# A nanobody against a Haloferacales HXTX phosphoesterase

Target, HXTX phosphoesterase (possibly one domain of the protein): MRNTTLFFRSPESVSVYSLNVPVPGGVRRLASELHPRLTAFDTVRDRHTLVAKRLGDDSLDRHRERLRLPLRDVSPFEARVTEIDFFERPTKGSAPVVYLVVESPGLFALHDRLCEEFGSIDGLEGDDYVPHVTLARGGTLEDAEALAALDIDPVTWTVSTLDLWNGKFRESAATLRLR

Starting nanobody (VHH): QVQLVESGGGLVQAGDSLRLSCAASGRTYSAYIIGWFRQALGKEREFVAVINWMRGLTYYTDSVKGRFTISRDNAKNTVYLQMNSLKPEDTAVYYCARGEPNLWSNADDPENYEYWGQGTQVTVSS

Structure prediction before any mutation:
């Protein structure tokens, strides 16, 4: 009973998926260096994600098939972490949300293309989309402002793969290479 | 602390052009929206135009679409409102404001903006 119900997921089973940009070692090291300053917040991330598009509920195989055409002509693109900021009024979850700002025209273009195929979530996607790497959430505005005032060295990288991320199990179910 | 300073207002004749500037100081970042609002004497503040800094997306109220253009200059951390074919009904104090980028779909609501400039008067005579 327990193994069949809790641990087995077939490609046809429904789960919540997103398409994520892999967070490179340079960004993870930056987040690790900031960690001592994040301990004042209610929740501190130790697994960092960069969501390109939320895909919703479907099977892994259906998502892989639907991604073929939108991704066919997408070439590797640059992304850059430039500064720390925060959302005072996040669309969901506890506030404030302290994050690393991501600059990437290519990521915006990818996101818009995927919204044409998968639709967009009001307040999170489409024209509301803000690419970011969450560091921590919940706490005081004073602590968030102190983090945002820190200068960081920018980290630049090339996005050449994407992860098809299973939100229920918090793991990559597939890696997709850009051409 | 973010501070916004508008400039470029003045008295002009109908049909003329003006360019307003909104210069930001203090902590600035590439992930915000800048909106222009205006308030005519005896009226409530109304939305004019908005730009998403990082994406470059723009949106305009219907009465100014085709006549006004919002733009940015990354090097100067400045947003411009180019106002062409001005009409007497464009007379107002113009304010710039800065808000969070995740509120784009409600960018016409002044309550979604945290930082405001002092305003600059635009007067269009017939």
């Amino acid at each position: 009973m327990r193994n069949t119900t809790l641990f087995f997921r077939s490609p046809e089973s429904v789960s919540v998926y997103s398409l994520n940009v892999p967070v490179p070692g340079g960004v993870r090291r930056l987040a690790s260096e900031l960690h001592p300053r994040l301990t004042a917040f209610d929740t501190v991330r130790d697994r960092h994600t960069l969501v390109a598009k939320r895909l919703g509920d479907d099977s892994l195989d259906r998502h892989r098939e639907r991604l073929r055409l939108p991704l066919r002509d997408v070439s590797p693109f640059e992304a850059r972490v430039t500064e720390i900021d925060f959302f005072e009024r996040p669309t969901k979850g506890s506030a404030p949300v302290v994050y690393l700002v991501v600059e990437s025209p290519g990521l915006f273009a990818l996101h818009d293309r995927l919204c044409e195929e998968f639709g967009s979530i009001d307040g999170l996607e489409g024209d509301d989309y803000v690419p970011h790497v969450t560091l921590a959430r919940g706490g005081t505005l004073e602590d968030a402002e102190a983090l945002a005032a820190l200068d960081i060295d920018p980290v630049t990288w090339t996005v050449s793969t994407l992860d098809l991320w299973n939100g229920k199990f918090r793991e990559s179910a597939a890696t997709l290479r850009l051409r | 602390q973010v501070q916004l300073v508008e400039s470029g207002g003045g008295l002009v004749q109908a049909g003329d052009s003006l360019r307003l500037s909104c210069a930001a100081s203090g902590r600035t970042y590439s992930a915000y929206i800048i909106g222009w609002f205006r308030q005519a004497l005896g009226k409530e503040r109304e939305f004019v135009a908005v730009i998403n800094w990082m994406r470059g997306l723009t949106y305009y109220t219907d009465s100014v679409k085709g006549r006004f253009t919002i733009s940015r200059d990354n090097a100067k951390n400045t947003v411009y409102l180019q106002m062409n074919s001005l009409k007497p009904e464009d007379t107002a104090v113009y304010y710039c404001a800065r808000g969070e980028p995740n509120l784009w779909s409600n960018a016409d609501d002044p309550e979604n903006y945290e930082y405001w400039g002092q305003g600059t008067q635009v007067t269009v005579s017939s």

The site lay on the target's strands Glu83–Phe87, Tyr99 and Val101–Glu103, the loops bearing Glu88, Arg89, Gly123 and Gly126–Val130, and the helical residues Phe108, Asp112, Glu145 and Ala148. It mixed many acidic side chains with hydrophobic patches. Numbering is sequential along each chain and follows no antibody scheme.

All structures and outcomes here were computed, with binding predicted from a model's rating of the interface and never measured. Each mutant was made from the current lead, the best design up to then, and compared with it. The starting nanobody had no reliably modelled position on the target.

## The CDR1 loop

The first mutant had valine in place of Arg27 in CDR1 and was less likely to bind, by the model. Neither version settled into a dependable pose, so contacts could not explain the difference. The starting design remained the lead.

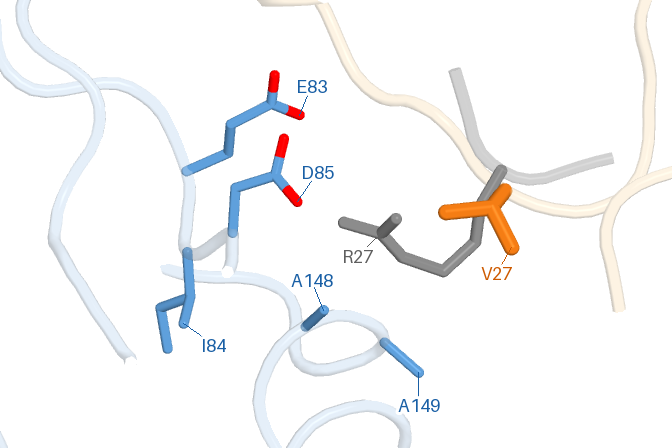
Valine in place of Arg27 near the target's Asp85 and Ala148, with the old side chain gray, the new one orange and target residues blue. Here and below, any dashes link polar atoms that lie close in one sampled model; the text counts only contacts that most of the models share.

Threonine in place of Tyr29, also in CDR1, was superior by the score and became the current lead. The nanobody now took up a defined position, with Thr29 grazing the target's Glu83. A small hydroxyl-bearing side chain may have fitted this acidic strand more easily than a bulky ring.

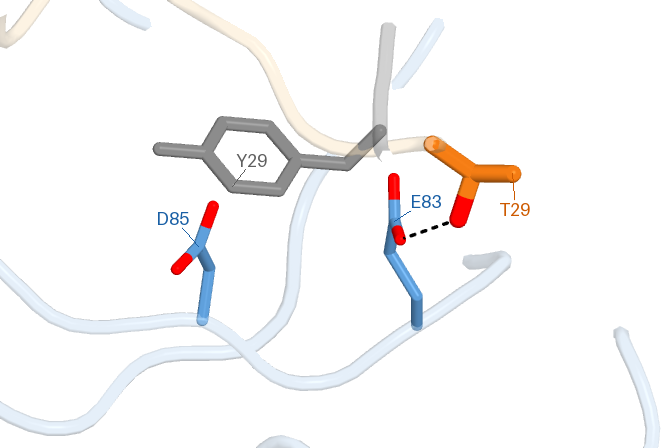
Threonine in place of Tyr29, with the target's Glu83 and Asp85.

With asparagine in place of Arg27, the nanobody was less likely to bind, by the model. In the lead, Arg27 formed a salt bridge with the target's Asp85 and rested against its Ala148. The mutant had no reliable pose, plausibly because a short, neutral amide supplied neither the reach nor the charge.

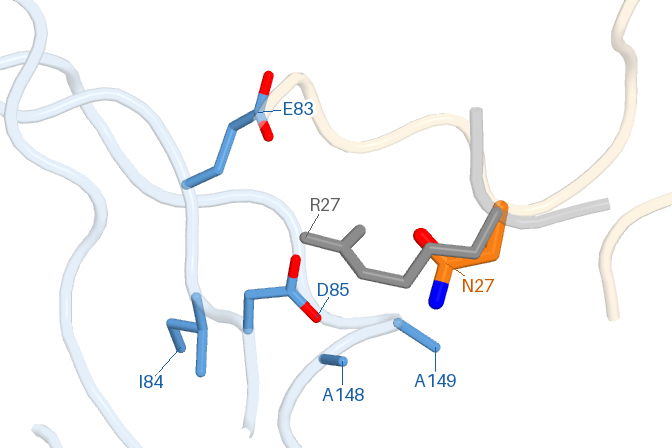
Asparagine in place of Arg27, with the target's Asp85 and Ala148.

Aspartate in place of Thr29 proved far inferior by the score. The light contact with the target's Glu83 gave way to an uncertain pose. Aspartate is small too, but its carboxylate was probably repelled by the target's Glu83 and Asp85.

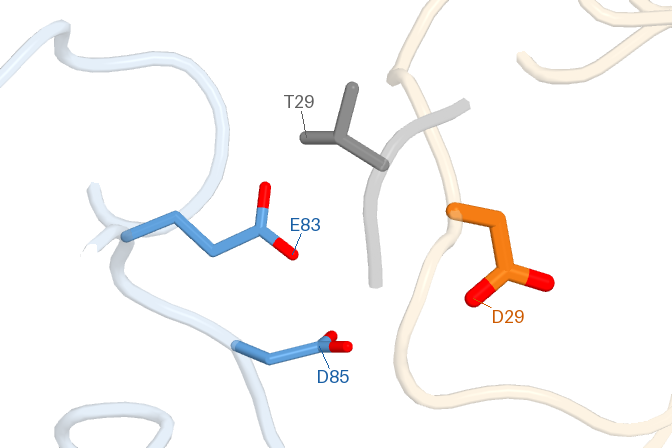
Aspartate in place of Thr29, with the target's Glu83 and Asp85.

## CDR3 and CDR1 along the strands and loops

Two CDR3 changes came together, alanine in place of Glu100 and leucine in place of Ser105, and the model rated the mutant far less likely to bind. Glu100 had lain against the target's Phe87 and Glu88 and hydrogen-bonded to the backbone at Glu88 and Arg89, despite the nearby like charge. Ser105 had bonded to the target's Asp128 through both backbone and side chain. Neither new side chain could hydrogen-bond, and no dependable pose remained, but the loss could not be assigned to either change alone.

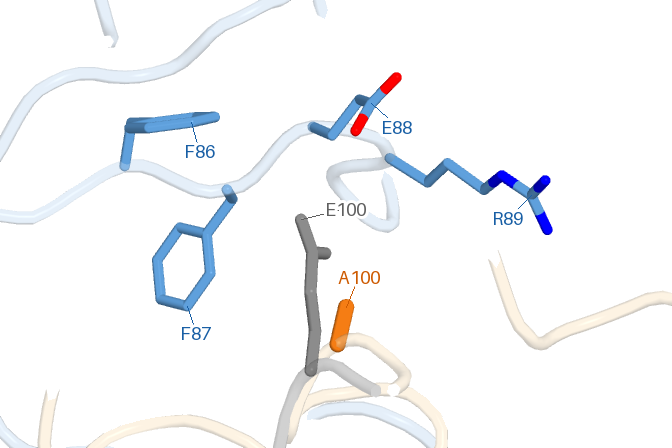
Alanine in place of Glu100, with the target's Phe87, Glu88 and Arg89.

Valine in place of Arg27, now on the Thr29 lead, was inferior by the score. The salt bridge to the target's Asp85 and the contact with its Ala148 disappeared along with the defined pose. Polar and hydrophobic replacements had both fared worse, suggesting that the long, positive side chain mattered.

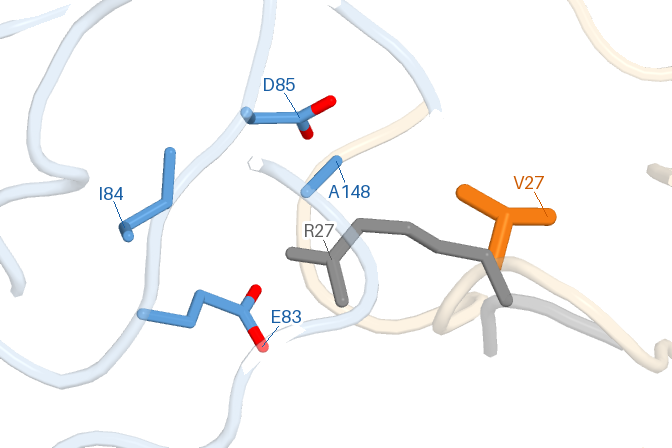
Valine in place of Arg27, with the target's Glu83, Asp85 and Ala148.

Glutamine in place of Asn102 with aspartate in place of Glu114, both in CDR3, left the score about level. Gln102 kept asparagine's contact with the target's Phe87 and its hydrogen bond to the Arg89 backbone. Asp114 gained a salt bridge to that arginine but still held a negative charge near the target's Glu88. Neither change was kept.

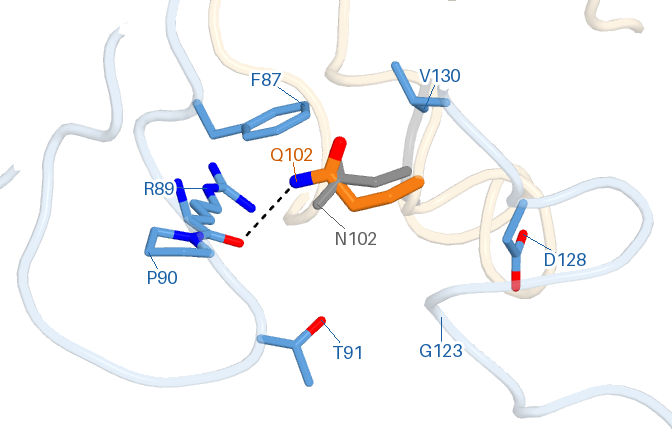
Glutamine in place of Asn102, with the target's Phe87 and Arg89.

Phenylalanine in place of Trp104 in CDR3 made binding more likely, by the model, and was carried forward. Both rings lay against the target's Asp127, and both residues bonded to its Asp128 through their backbone. Elsewhere, the nanobody's Arg27 left the target's Ala148, and its Arg55 lost a hydrogen bond to the target's Gly126 backbone. The smaller ring sufficed, though the contacts did not explain the gain.

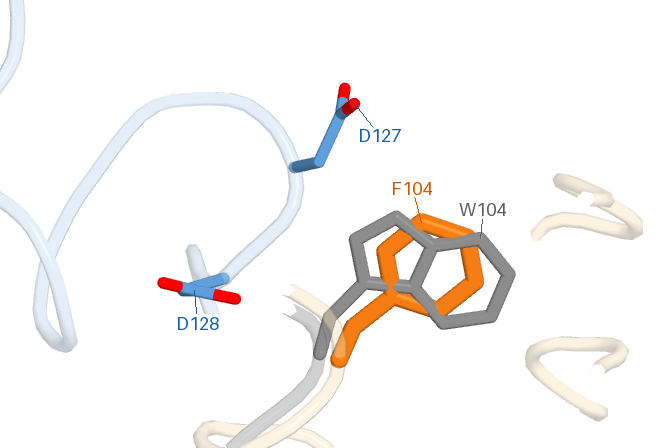
Phenylalanine in place of Trp104, with the target's Asp127 and Asp128.

Serine in place of Ala31 in CDR1 made little difference to the score. Alanine had only brushed the target's Asp85, Tyr99 and Val101, whereas serine hydrogen-bonded to Tyr99 and sat against Val101. The new bond may merely have repaid the cost of taking a hydroxyl out of water. Alanine stayed.

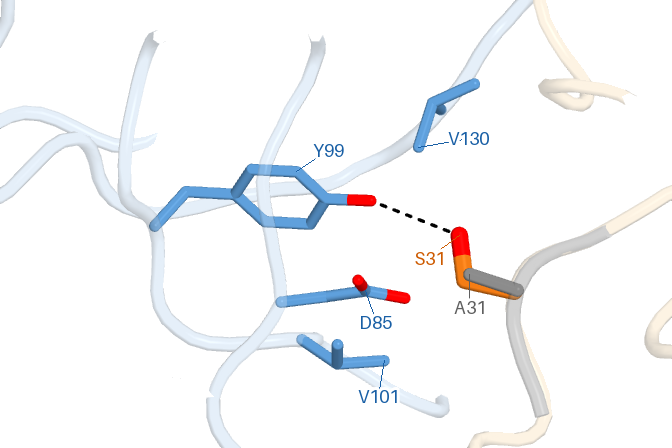
Serine in place of Ala31, with the target's Tyr99 and Val101.

A mutant with aspartate in place of Asn102 was far less likely to bind, by the model. Asparagine had touched the target's Phe87 and bonded to its Arg89 backbone, while the mutant could not be placed reliably. Aspartate has nearly the same shape, so the likely causes were the missing amide donor and a negative charge near the target's Asp128.

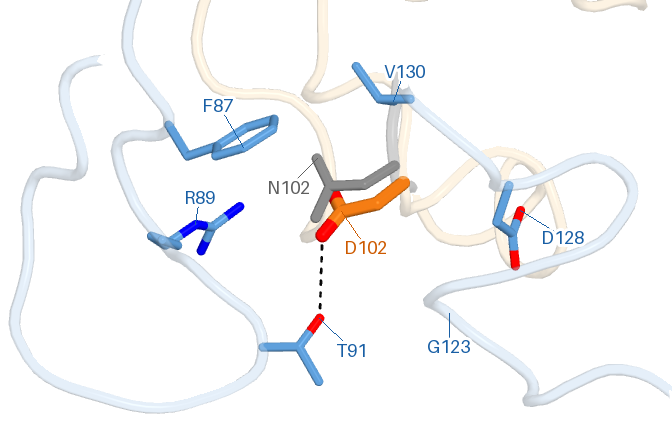
Aspartate in place of Asn102, with the target's Phe87, Arg89 and Asp128.

## The CDR2 loop

Tyrosine in place of Arg55 in CDR2 scored about the same as the current lead. Arginine had leaned on the target's Phe108 and formed a salt bridge with its Asp112. Tyrosine instead hydrogen-bonded to the target's backbone at Val102 and Ser104 and packed against its Ser104, Pro105, Phe108 and Pro131. The nanobody's Leu57 also replaced its Met54 against Phe108. The two arrangements appeared comparable, and arginine was retained.

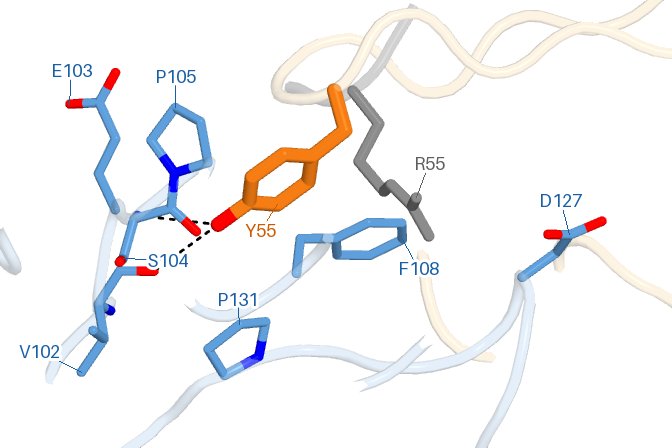
Tyrosine in place of Arg55, with the target's Val102, Ser104, Pro105, Phe108 and Pro131.

Histidine in place of Leu57, further along CDR2, came out inferior by the score. Leucine had nestled against the target's Asp127, which histidine hardly reached. A close fit seemed to matter more here than offering the acid a polar partner.

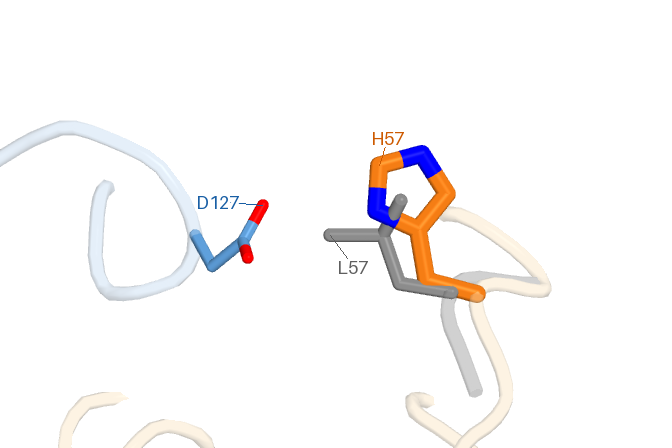
Histidine in place of Leu57, with the target's Asp127.

## CDR3 and the neighbouring CDR1 contacts

With glycine in place of Leu103 in CDR3, binding was less likely, by the model. Leucine had lightly touched the target's Arg89 and Asp128. Glycine kept only the faint Asp128 contact, and the nanobody's Asn102 came off the target's Phe87. Removing the side chain may have both uncovered Arg89 and loosened the loop.

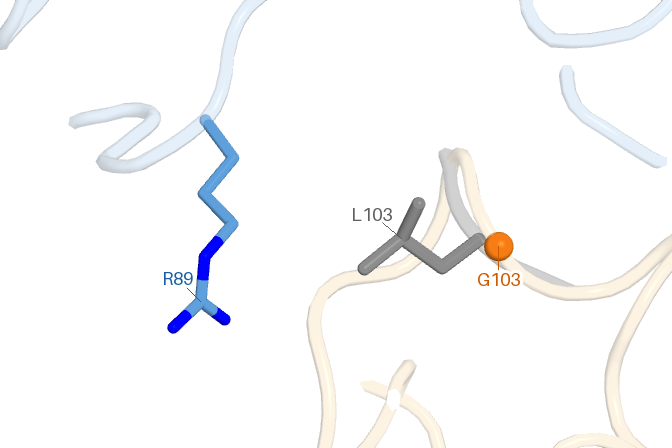
Glycine in place of Leu103, with the target's Arg89.

Phenylalanine in place of Leu103 was superior by the score and gave the new lead. Its ring packed against the target's Arg89, which leucine had only skimmed, and aromatic faces generally pair well with arginine. That apparently outweighed several losses: the nanobody's Glu100 and Asn102 stopped bonding to the Arg89 backbone, and Asn102 no longer packed against the target's Phe87.

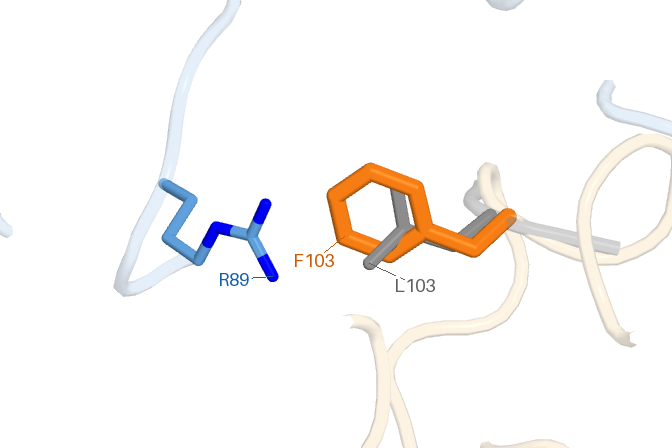
Phenylalanine in place of Leu103, with the target's Arg89.

Glutamine in place of Glu100 in CDR3 left the predicted likelihood of binding essentially unchanged. It kept the contact with the target's Phe87 and the bond to its Glu88 backbone, shifted its packing from Glu88 to Arg89, and added a bond to the Arg89 backbone. Removing the like charge beside Glu88 brought no net benefit, so the position seemed indifferent to that charge. Glutamate stayed.

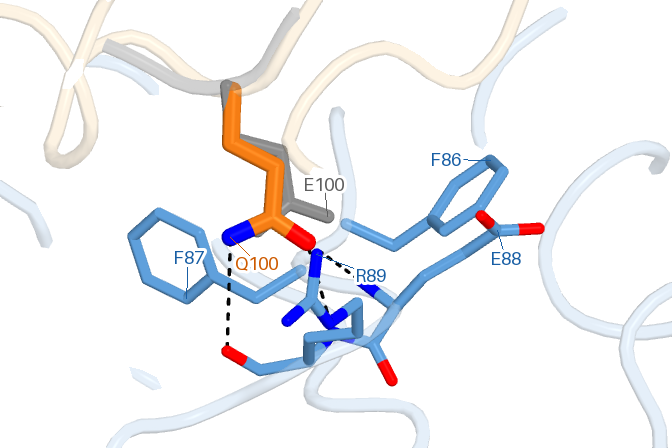
Glutamine in place of Glu100, with the target's Phe87, Glu88 and Arg89.

Serine in place of Ala31, retried in CDR1 of this lead, was on a par by the score. Alanine already sat against the target's Val101. Serine did likewise and bonded to the target's Tyr99, while the nanobody's Glu114 gained a salt bridge to the target's Arg89. The extra polar contacts gave no advantage, and the change was dropped.

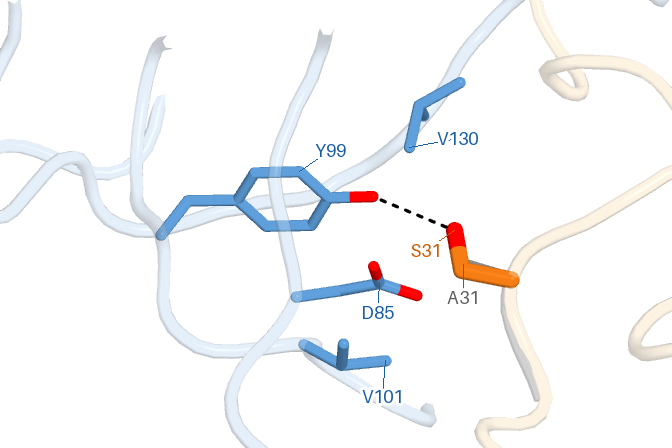
Serine in place of Ala31, with the target's Tyr99 and Val101.

Glutamine in place of Arg98, at the base of CDR3, made the nanobody far less likely to bind, by the model. Neither residue touched the target consistently, yet the nanobody's Arg27 lost its salt bridge to the target's Asp85 and its packing against Phe86. Arg98 may have supported CDR1's shape or supplied useful positive charge near an acidic surface.

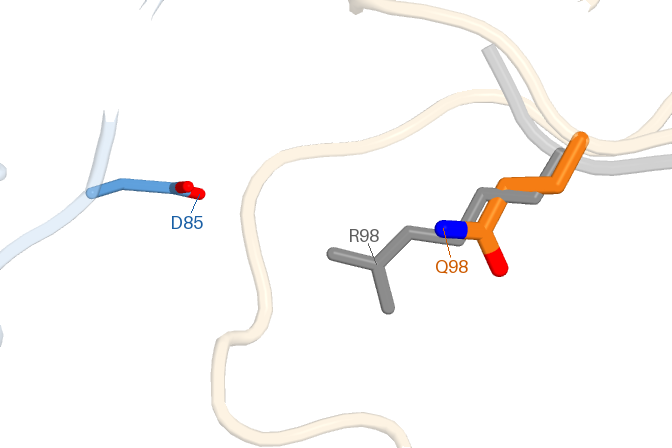
Glutamine in place of Arg98, with the target's Asp85.

Glutamine in place of Asn102 together with proline in place of Glu114, both in CDR3, was superior by the score, and both were kept. In this lead, Asn102 only grazed the target's Phe87, Gly123, Asp128 and Val130. The longer glutamine packed against Phe87 and restored the bond to the target's Arg89 backbone. Pro114 scarcely touched the target's Glu88, removing a like-charge contact, and the nanobody's Tyr115 gained a hydrogen bond to that glutamate. Either change, or both, could have produced the gain.

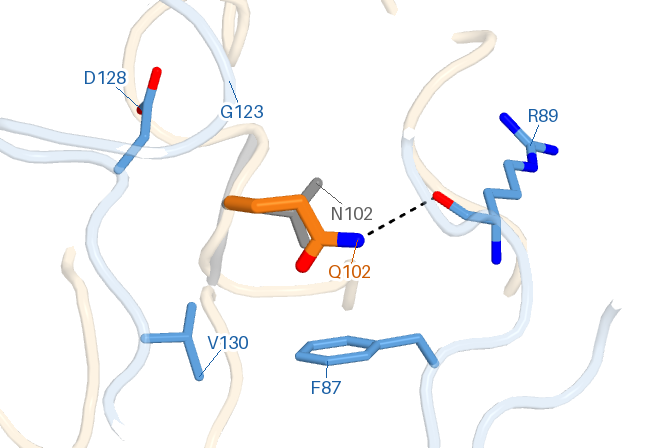
Glutamine in place of Asn102, with the target's Phe87, Arg89, Asp128 and Val130.

## The whole interface

That mutant was the best overall, carrying Thr29, Gln102, Phe103, Phe104 and Pro114. By the model, it was far more likely to bind than the starting nanobody, and its interface was confidently predicted.

Final nanobody: QVQLVESGGGLVQAGDSLRLSCAASGRTTSAYIIGWFRQALGKEREFVAVINWMRGLTYYTDSVKGRFTISRDNAKNTVYLQMNSLKPEDTAVYYCARGEPQFFSNADDPENYPYWGQGTQVTVSS

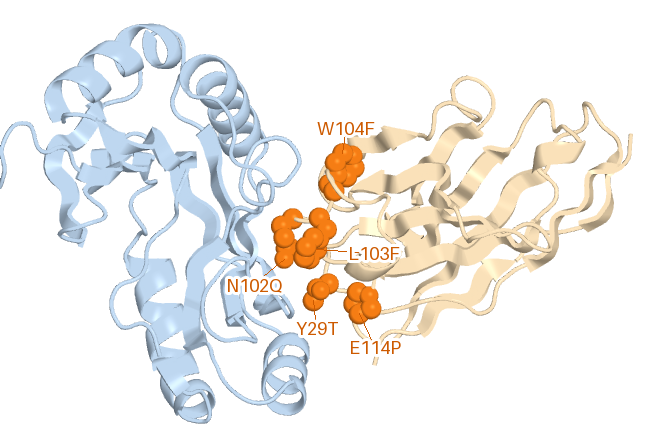
The final complex, with the target pale blue, the nanobody pale orange and the side chains that differ from the start as orange spheres.

## What this target wants

Along the target's Glu83–Phe86 strand, the predictions favored a long, positive Arg27 paired with Asp85 and a small, neutral Thr29, which ended up hydrogen-bonded to the same aspartate. The nanobody's Ser30 bonded to the target's Glu83, and its position 31 accepted alanine or serine against the target's Val101.

In CDR3, they favored glutamate or glutamine at 100 and a neutral amide at 102, bonding to the target's backbone around Glu88 and Arg89. Phenylalanine was preferred at 103, against the target's Arg89, and at 104, against its Asp127. Ser105 bonded to the target's Asp128, and Pro114 was favored as a pair with Gln102. In CDR2, arginine or tyrosine at 55 covered the target's Phe108, and Leu57 suited its Asp127.

The predictions argued against aspartate at nanobody positions 29 and 102, histidine at 57, glycine at 103, and stripping the polar side chains from 100 and 105 together. They also favored keeping both Arg27 and Arg98, even though Arg98 made no lasting contact with the target.